Designing a minibinder against an actinomycete Rieske domain protein

The target is a Rieske domain-containing protein from Actinomycetes.

Target sequence: MTVLDTVPVEGSADIAGPGWTAVCRLIDLAPERGAAALLDGTQVALVRLLDDRVLAVQQHDPFCDAHVLSRGIVGSRLVDGSDVPTIASPMYKQVFDLVTGRCLDRAGKDPVPGLDPDLRTWPVRVVDGTVLVGTDLLGTGGAP

Starting binder sequence: MYFSPKDKEKLRKFIKDVLGIDMSDEDIKIIIENPEEAVEIFKRYGIKPIPLPEKDKLVMILP

Backbone model:
Amino acid sequence: MTVLDTVPVEGSADIAGPGWTAVCRLIDLAPERGAAALLDGTQVALVRLLDDRVLAVQQHDPFCDAHVLSRGIVGSRLVDGSDVPTIASPMYKQVFDLVTGRCLDRAGKDPVPGLDPDLRTWPVRVVDGTVLVGTDLLGTGGAP
Amino acid sequence: MYFSPKDKEKLRKFIKDVLGIDMSDEDIKIIIENPEEAVEIFKRYGIKPIPLPEKDKLVMILP
């Protein structure tokens, strides 16, 4: 449900500083839905929340060993007295904290042997309607 | 060119992983070499990719 076929927005490149990549406009993301992005060879799930925060987690689901998390169901869970935004895997329904990447509910399964149940995350900023993803060392954890 | 030829396999895998499509080598090459033509390729698969804000990067957003 997104736009389209035009040239990149000229001003977006001017906003991205060192270590940040401008990836889209906020209005390009549907609220409460995940979107898949390929950033420098790494697959990332981007989630726009109703309050217009944008969060980024790995696309790879360690419980089914597939790049599917952007198709998950966005929601929330109460964790230590606070509602946290979550995404539930479309495959086996594990629930992940979108801010920290922690697996909150394993839905009765273990991750594939050798894989971390928690998700890698990337920093995200929204500046003048442009979504920027931090692509430096903080985003380099976890295997592809 | 916005992608190098070495990015071909990562792009193919991304398209396969997200869309379930085995995109042809020819179409992948066009996307890499002529990103402005990529919209017509994705339209044939029913996909509307988000425009690239930077010429050296590919961002593909699917609902």

Every structure and binding effect described here is predicted by computation, not measured.

Trial 1. What does Asp17Glu do in the binder's first helix?

Result: It is expected to hurt greatly. Asp17 hydrogen-bonds to target Gln43 and rests against target His67, whereas the glutamate variant cannot be placed reliably on the target. The charge is unchanged, so the site probably depends on aspartate's shorter reach. The starting design remains the running best.

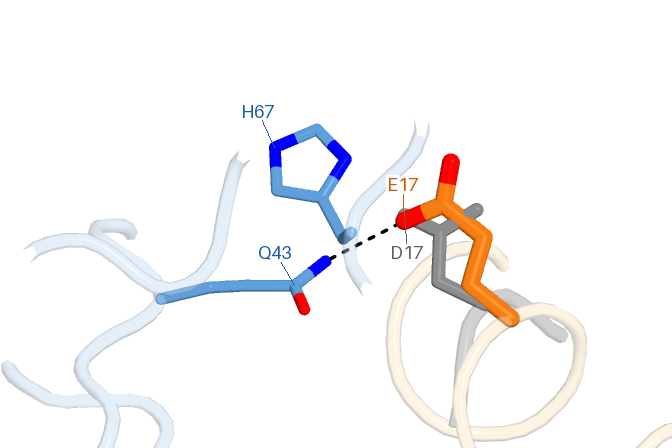
Asp17Glu beside target Gln43 and His67, with the old side chain gray, the new one orange and target residues blue. Dashes in these pictures mark polar contacts in a single prediction; a bond that most other predictions lack is treated as absent in the text.

Trial 2. What about Val39Ala, in the binder's third helix?

Result: It is expected to make little difference and is not kept. Neither side chain touches the target consistently, which may explain the tolerance. Elsewhere, binder Leu58 comes to touch target Leu38.

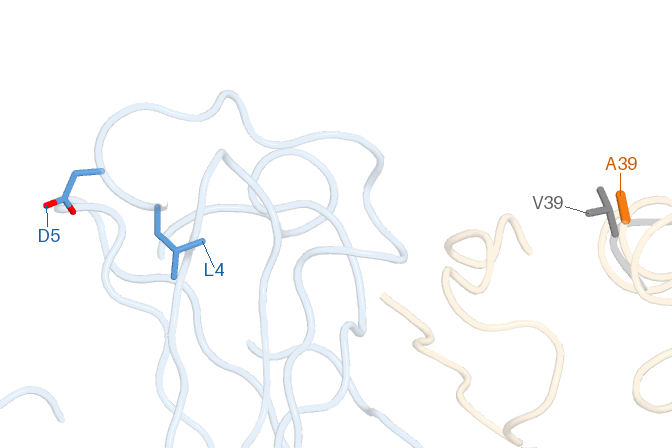
Val39Ala, shown with target Leu4 and Asp5.

Trial 3. How do Pro53His in the binder's first strand and Met60Ile in its second fare together?

Result: The pair is expected to help, and both enter the running best. Pro53 lies against target Ala22, Val23 and Cys24; histidine trades Ala22 for Arg25. Met60 only grazes the target, while Ile60 forms a backbone hydrogen bond with target Leu38. Binder Glu54 also reaches target Thr21, and binder Ile61 reaches target Cys24. Removing proline and adding a beta-branched residue could each favor regular strands, but their effects cannot be separated.

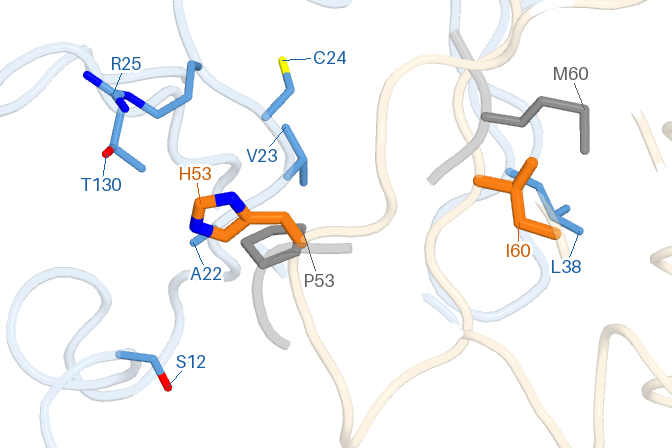
Pro53His and Met60Ile, with target residues including Ala22 through Arg25 and Leu38.

Trial 4. Does Leu62Ala, in the binder's second strand, matter?

Result: It is expected to hurt and is dropped. Leu62 shares a backbone hydrogen bond with target Ala36, but alanine merely brushes target Ala35. The binder moves, taking its His53 off target Val23 and Cys24 and its Ile61 off Cys24. Leucine's side chain may hold the strand in position for pairing.

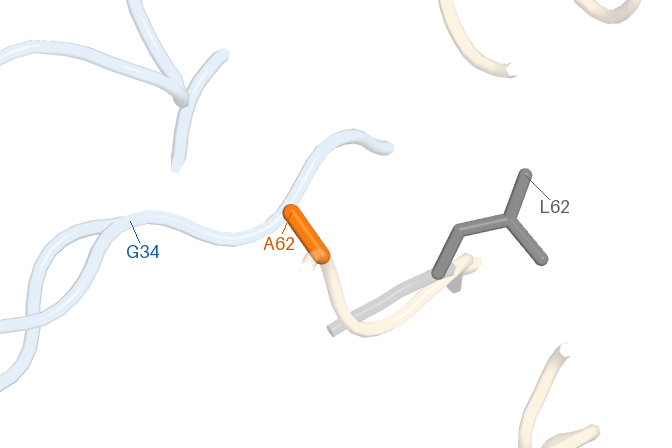
Leu62Ala near target Gly34, with the old binder overlaid on the new pose.

Trial 5. What follows from Met1Tyr at the binder's N-terminus and Ile50Glu in its first strand?

Result: They are expected to hurt considerably, so neither is kept. Tyr1 meets target Val3 and Asp5, where methionine has no lasting contact. Ile50 sits against target Asp28, but glutamate scarcely touches it, perhaps because like charges repel. The binder shifts, and its His53 and Ile61 both leave target Val23.

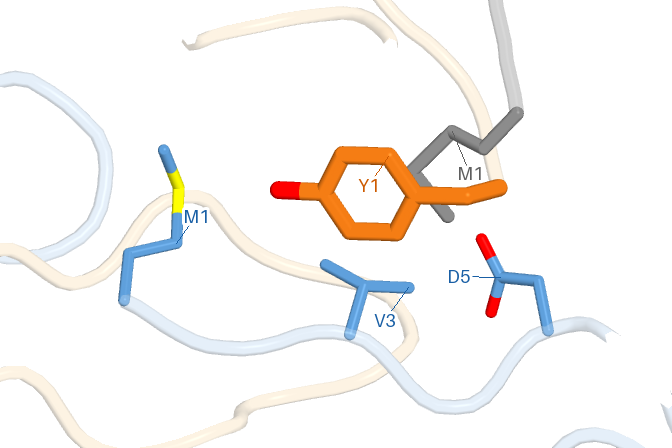
Met1Tyr near target Met1, Val3 and Asp5, with the old binder overlaid on the new pose.

Trial 6. What happens with Leu52Ala and Ile61Leu, one in each binder strand?

Result: The expected effect is about neutral, and the running best stands. As the binder repositions, Ala52 gains contact with target Leu4. Leu61 keeps isoleucine's contacts with target Cys24 and Ala37 but loses Val23, and binder His53 leaves target Val23 and Cys24. Gains and losses may balance.

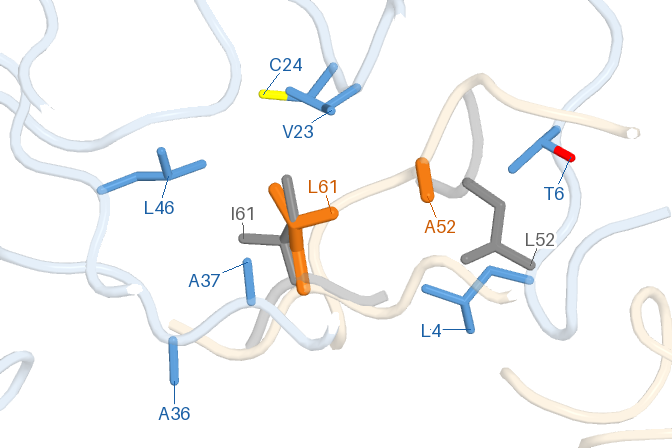
Ile61Leu and Leu52Ala, with target residues including Leu4, Val23, Cys24 and Ala37.

Trial 7. How does the binder respond to Glu33Asp in its second helix, Ile50Leu in its first strand and Pro63Phe at its C-terminus?

Result: The set is expected to hurt badly and is discarded. Position 33 stays off the interface, and Leu50 keeps the contact with target Asp28. Pro63 skims target Ala35, while phenylalanine skims target Asp28 and Gly34. The binder shifts and its Glu54 leaves target Thr21, but these modest changes hardly explain so large a loss.

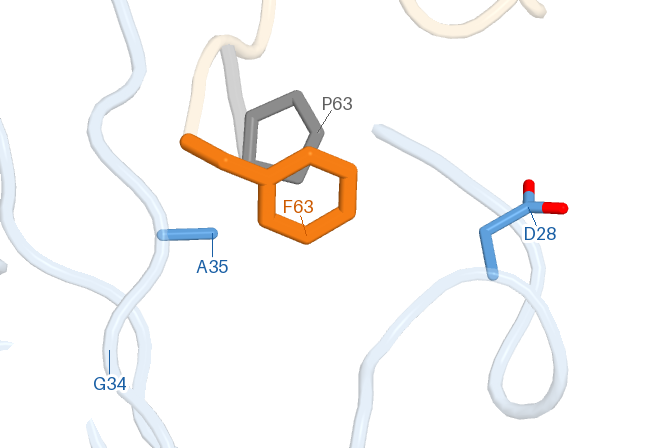
Pro63Phe beside target Asp28, Gly34 and Ala35.

Trial 8. What is the effect of Pro51Ala, in the binder's first strand?

Result: It is expected to help, and it joins the running best. The residue's faint contact moves from target Asp28 to Val23 and Cys24. The binder resettles: its His53 hydrogen-bonds to the backbone of target Ala22, and its Lys57 meets target Asp40 and hydrogen-bonds to target Thr135. In exchange, His53 leaves target Cys24 and binder Glu54 leaves target Thr21. Removing proline's ring plausibly frees the strand to fit better.

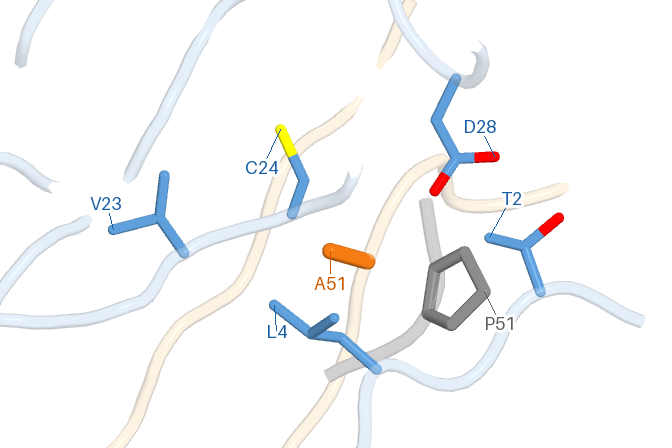
Pro51Ala, with target residues including Val23, Cys24 and Asp28.

Trial 9. What about Asp25Glu in the binder's second helix, Pro49Val in a loop and Leu52Ala in its first strand?

Result: Together they are expected to help, and all are carried forward. None of the new residues holds a target contact, and Leu52's light touch on target Val3 and Leu4 disappears. The benefit therefore looks indirect. Binder Glu54 now lies against target Thr21 and Ala22, and binder Lys55 hydrogen-bonds to the backbone of target Trp20, although binder His53 loses its bond to Ala22. No single substitution can take the credit.

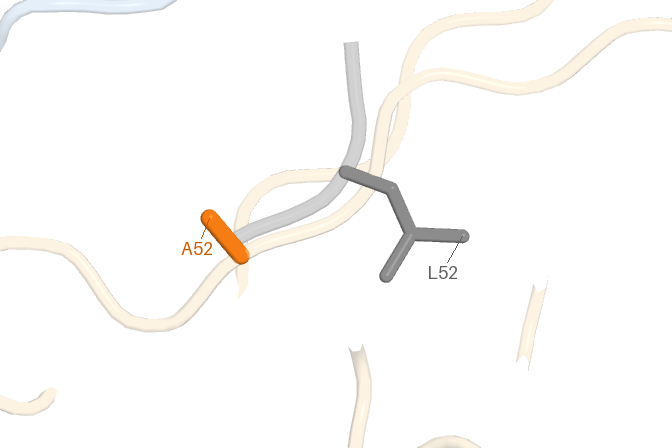
Leu52Ala, with the old binder overlaid on the new pose and no target residue near enough to draw.

Trial 10. What does Phe14Ser do in the binder's first helix?

Result: It is expected to hurt severely and is rejected. The phenylalanine ring covers target Ala36, Ala37, Leu38 and Gln43, and with serine no dependable binding arrangement emerges. A small polar side chain presumably cannot bury this largely nonpolar patch.

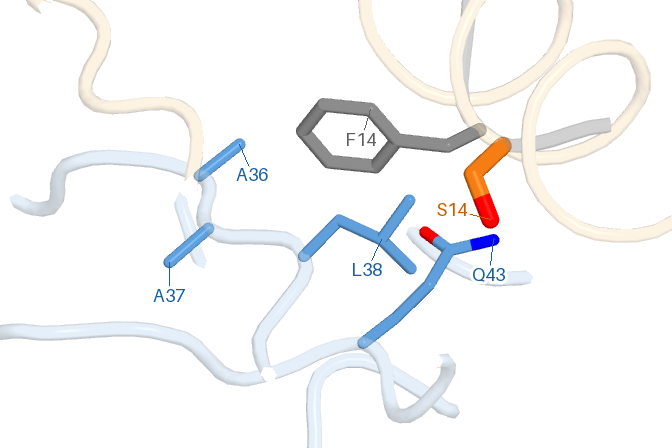
Phe14Ser overlaid on the earlier pose, with target Ala36, Ala37, Leu38 and Gln43.

Trial 11. How do Val18Ala in the binder's first helix and Lys55Ser in the loop between its strands fare?

Result: They are expected to hurt, leaving the running best unchanged. Alanine hardly reaches target Ala36, which valine rests on, and serine loses lysine's hydrogen bond to target Trp20. Binder Glu54 leaves target Ala22, though binder Lys57 gains a hydrogen bond to target Thr21. Either shortened side chain could be responsible.

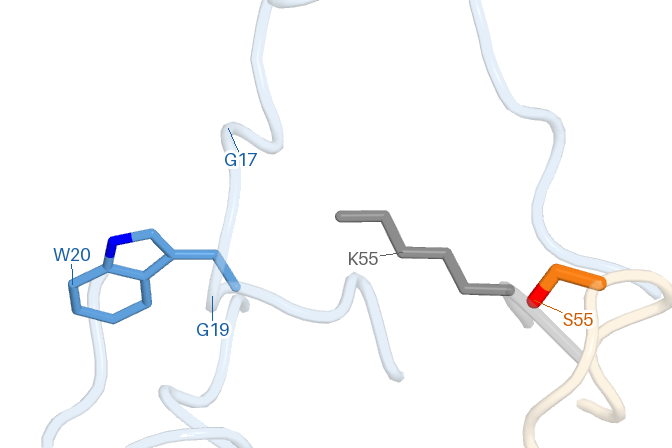
Lys55Ser near target Gly17, Gly19 and Trp20.

Trial 12. What comes of Glu54Asp, Leu58Asp and Leu62Met in the binder's strands?

Result: This combination is expected to hurt greatly and is set aside. The shorter Asp54 loses target Thr21 and Ala22, and binder Lys55 loses its bond to target Trp20. Positions 58 and 62 retain their backbone bonds to target Asp40 and Ala36, respectively. An acid at 58 may repel Asp40, though this trial does not isolate it.

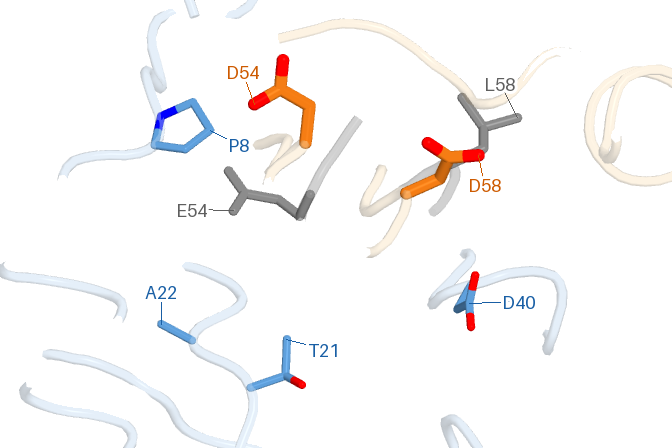
Glu54Asp and Leu58Asp, with target Pro8, Thr21, Ala22 and Asp40.

Trial 13. What if the binder takes Phe14Met in its first helix, with Ile60Ala and Ile61Tyr in its second strand?

Result: The changes are expected to hurt badly, and none is kept. The variant has no trustworthy placement. It alters the ring covering target Ala36 through Leu38, the residue backbone-bonded to Leu38, and the side chain nestled against target Val23, Cys24 and Ala37. Helix and strand may both lose their fit.

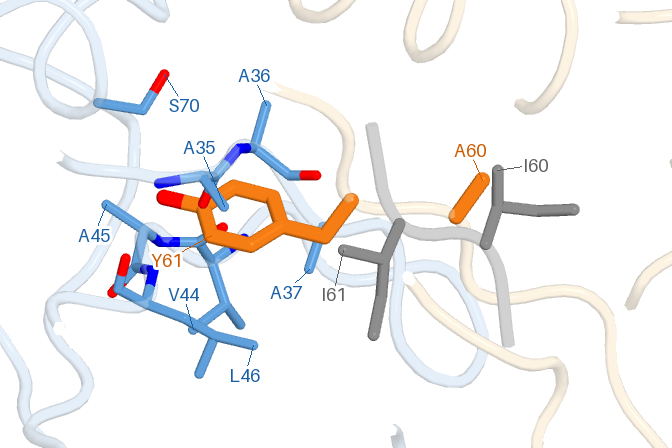
Ile61Tyr and Ile60Ala overlaid on the earlier pose, with target residues including Ala35, Ala36, Ala37 and Leu46.

Trial 14. What do Lys13Ile in the binder's first helix and Leu62Asp and Pro63Met at its C-terminal end do?

Result: They are expected to hurt considerably and are dropped. Lys13 grazes target Gln43 and His67, isoleucine only Gln43. Asp62 keeps the backbone bond to target Ala36, and Met63 meets target Asp28 more fully than proline. However, binder Asp17 loses Gln43 and His67, and binder Val18 loses Ala36, suggesting that a loosened helix is the cost.

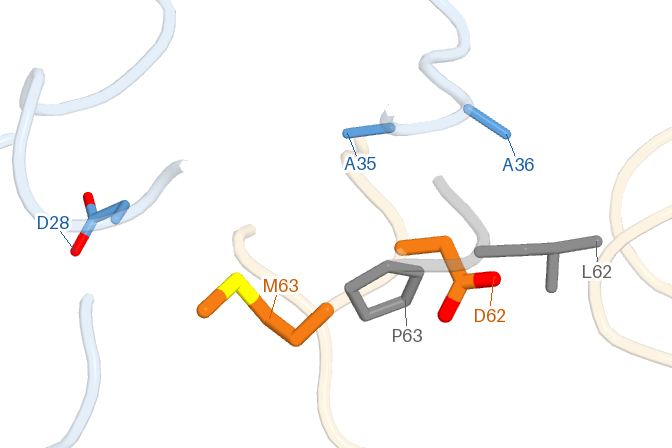
Leu62Asp and Pro63Met, with target Asp28, Ala35 and Ala36.

Trial 15. How about Lys10Glu in the binder's first helix, with Glu54Gly and Ile61Phe in its strands?

Result: These are expected to hurt severely, so the running best stays. Position 10 still touches target Gly41, but glycine gives up target Thr21 and Ala22. Phe61 keeps target Cys24 while trading Val23 and Ala37 for Asp28, Leu29 and Ala35. The binder moves, and its Leu58 forms a backbone bond with target Leu38. The larger ring may push the strand out of register, or flexible glycine may let it slip.

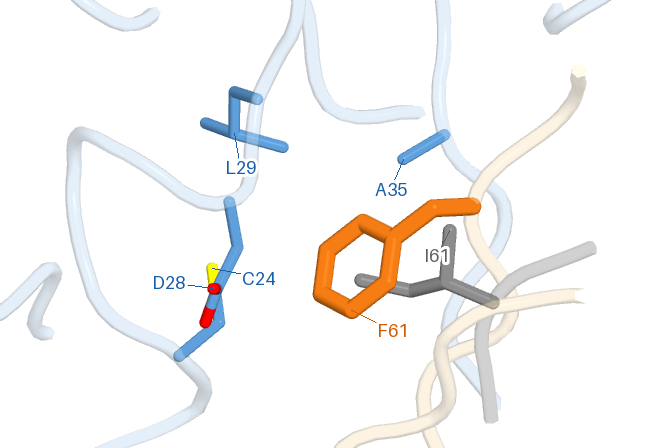
Ile61Phe with target Cys24, Asp28, Leu29 and Ala35, the old binder overlaid on the new pose.

Trial 16. What happens with Phe14Arg in the binder's first helix and Leu58Val in its second strand?

Result: The pair is expected to hurt greatly and is not adopted. No convincing complex is predicted. Arginine brings charge to the nonpolar patch under Phe14, a likely problem given the serine result. Replacing Leu58, whose backbone bonds to target Asp40, may also contribute.

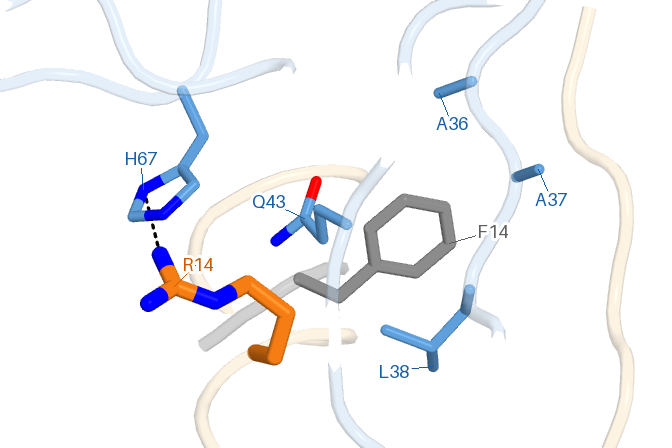
Phe14Arg, with target Ala36, Ala37, Leu38, Gln43 and His67.

Trial 17. What does Leu62Arg do in the binder's second strand?

Result: It is expected to hurt badly and is discarded. The backbone bond to target Ala36 vanishes, and arginine finds no stable partner. The displaced binder brings its Phe42 and Ala52 against target Leu4, while its Glu54 and Lys55 lose their hold on target Trp20 through Ala22. A long, charged side chain seems to unsettle this end of the strand.

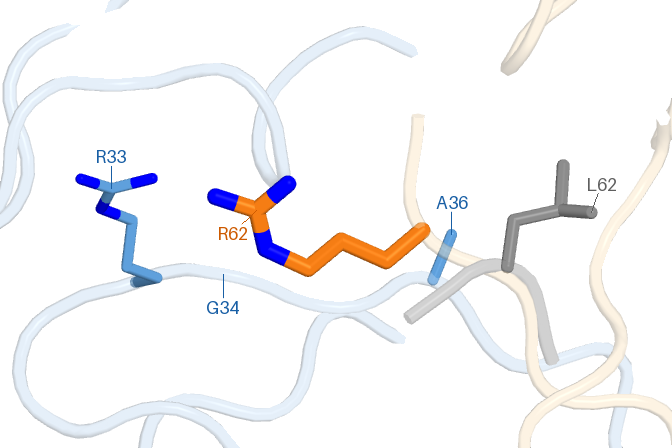
Leu62Arg near target Arg33, Gly34 and Ala36.

Trial 18. How do Val59Gln and Ile61Val fare in the binder's second strand?

Result: They are expected to hurt considerably, and neither is kept. The variant's position on the target is too uncertain to describe. Val59 lies against target Val23 and Leu39, and Ile61 against target Val23, Cys24 and Ala37. Making one polar and the other smaller probably leaves this hydrophobic surface poorly covered.

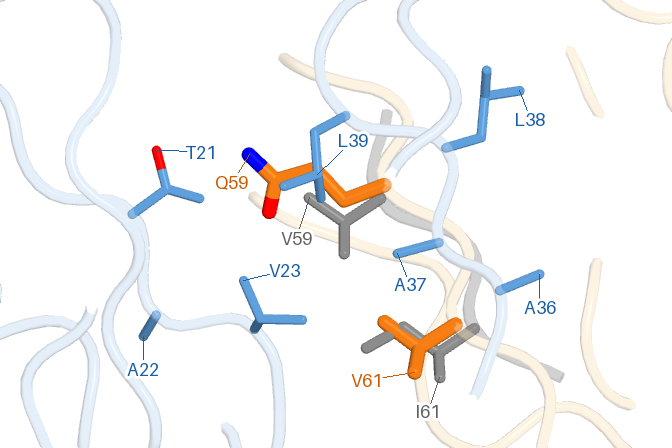
Ile61Val and Val59Gln, with target residues including Val23, Ala37 and Leu39.

The best design overall comes from trial 9 and carries Asp25Glu, Pro49Val, Pro51Ala, Leu52Ala, Pro53His and Met60Ile. It is predicted to be far better than the start, and its interface is modelled with confidence.

Final binder sequence: MYFSPKDKEKLRKFIKDVLGIDMSEEDIKIIIENPEEAVEIFKRYGIKVIAAHEKDKLVIILP

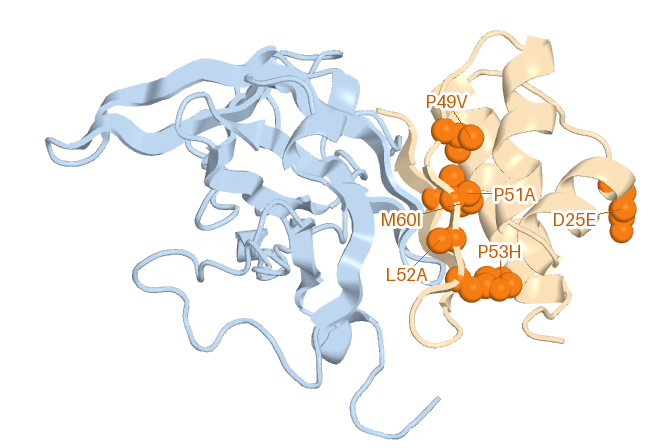
The final complex, with the target pale blue, the binder pale orange and side chains that differ from the start as orange spheres.

What does this target want from a binder? The predictions favor a strand whose backbone pairs with the target's, joining binder Leu58, Ile60 and Leu62 to target Asp40, Leu38 and Ala36. Between them, aliphatic Val59 and Ile61 cover target Val23, Cys24, Ala37 and Leu39. Leucine at 61 appears tolerable, though it is tested only alongside Leu52Ala.

On the binder's first helix, the predictions favor aromatic Phe14 over target Ala36 through Leu38, and short, acidic Asp17 at target Gln43 and His67, with nonpolar Leu11 and Val18 adding cover. The binder's first strand fares better with its prolines replaced, leaving Ile50 against target Asp28 and the long Glu54 and neighboring Lys55 reaching target Trp20 through Ala22.

The clearest things to avoid in the binder are serine at 14, glutamate at 17, and alanine or arginine at 62, each expected to hurt on its own. Acids at 50, 58 or 62, shorter residues at 18, 54 or 55, a polar residue at 59 and aromatics at 61 also look unfavorable, but that evidence comes only from combined substitutions.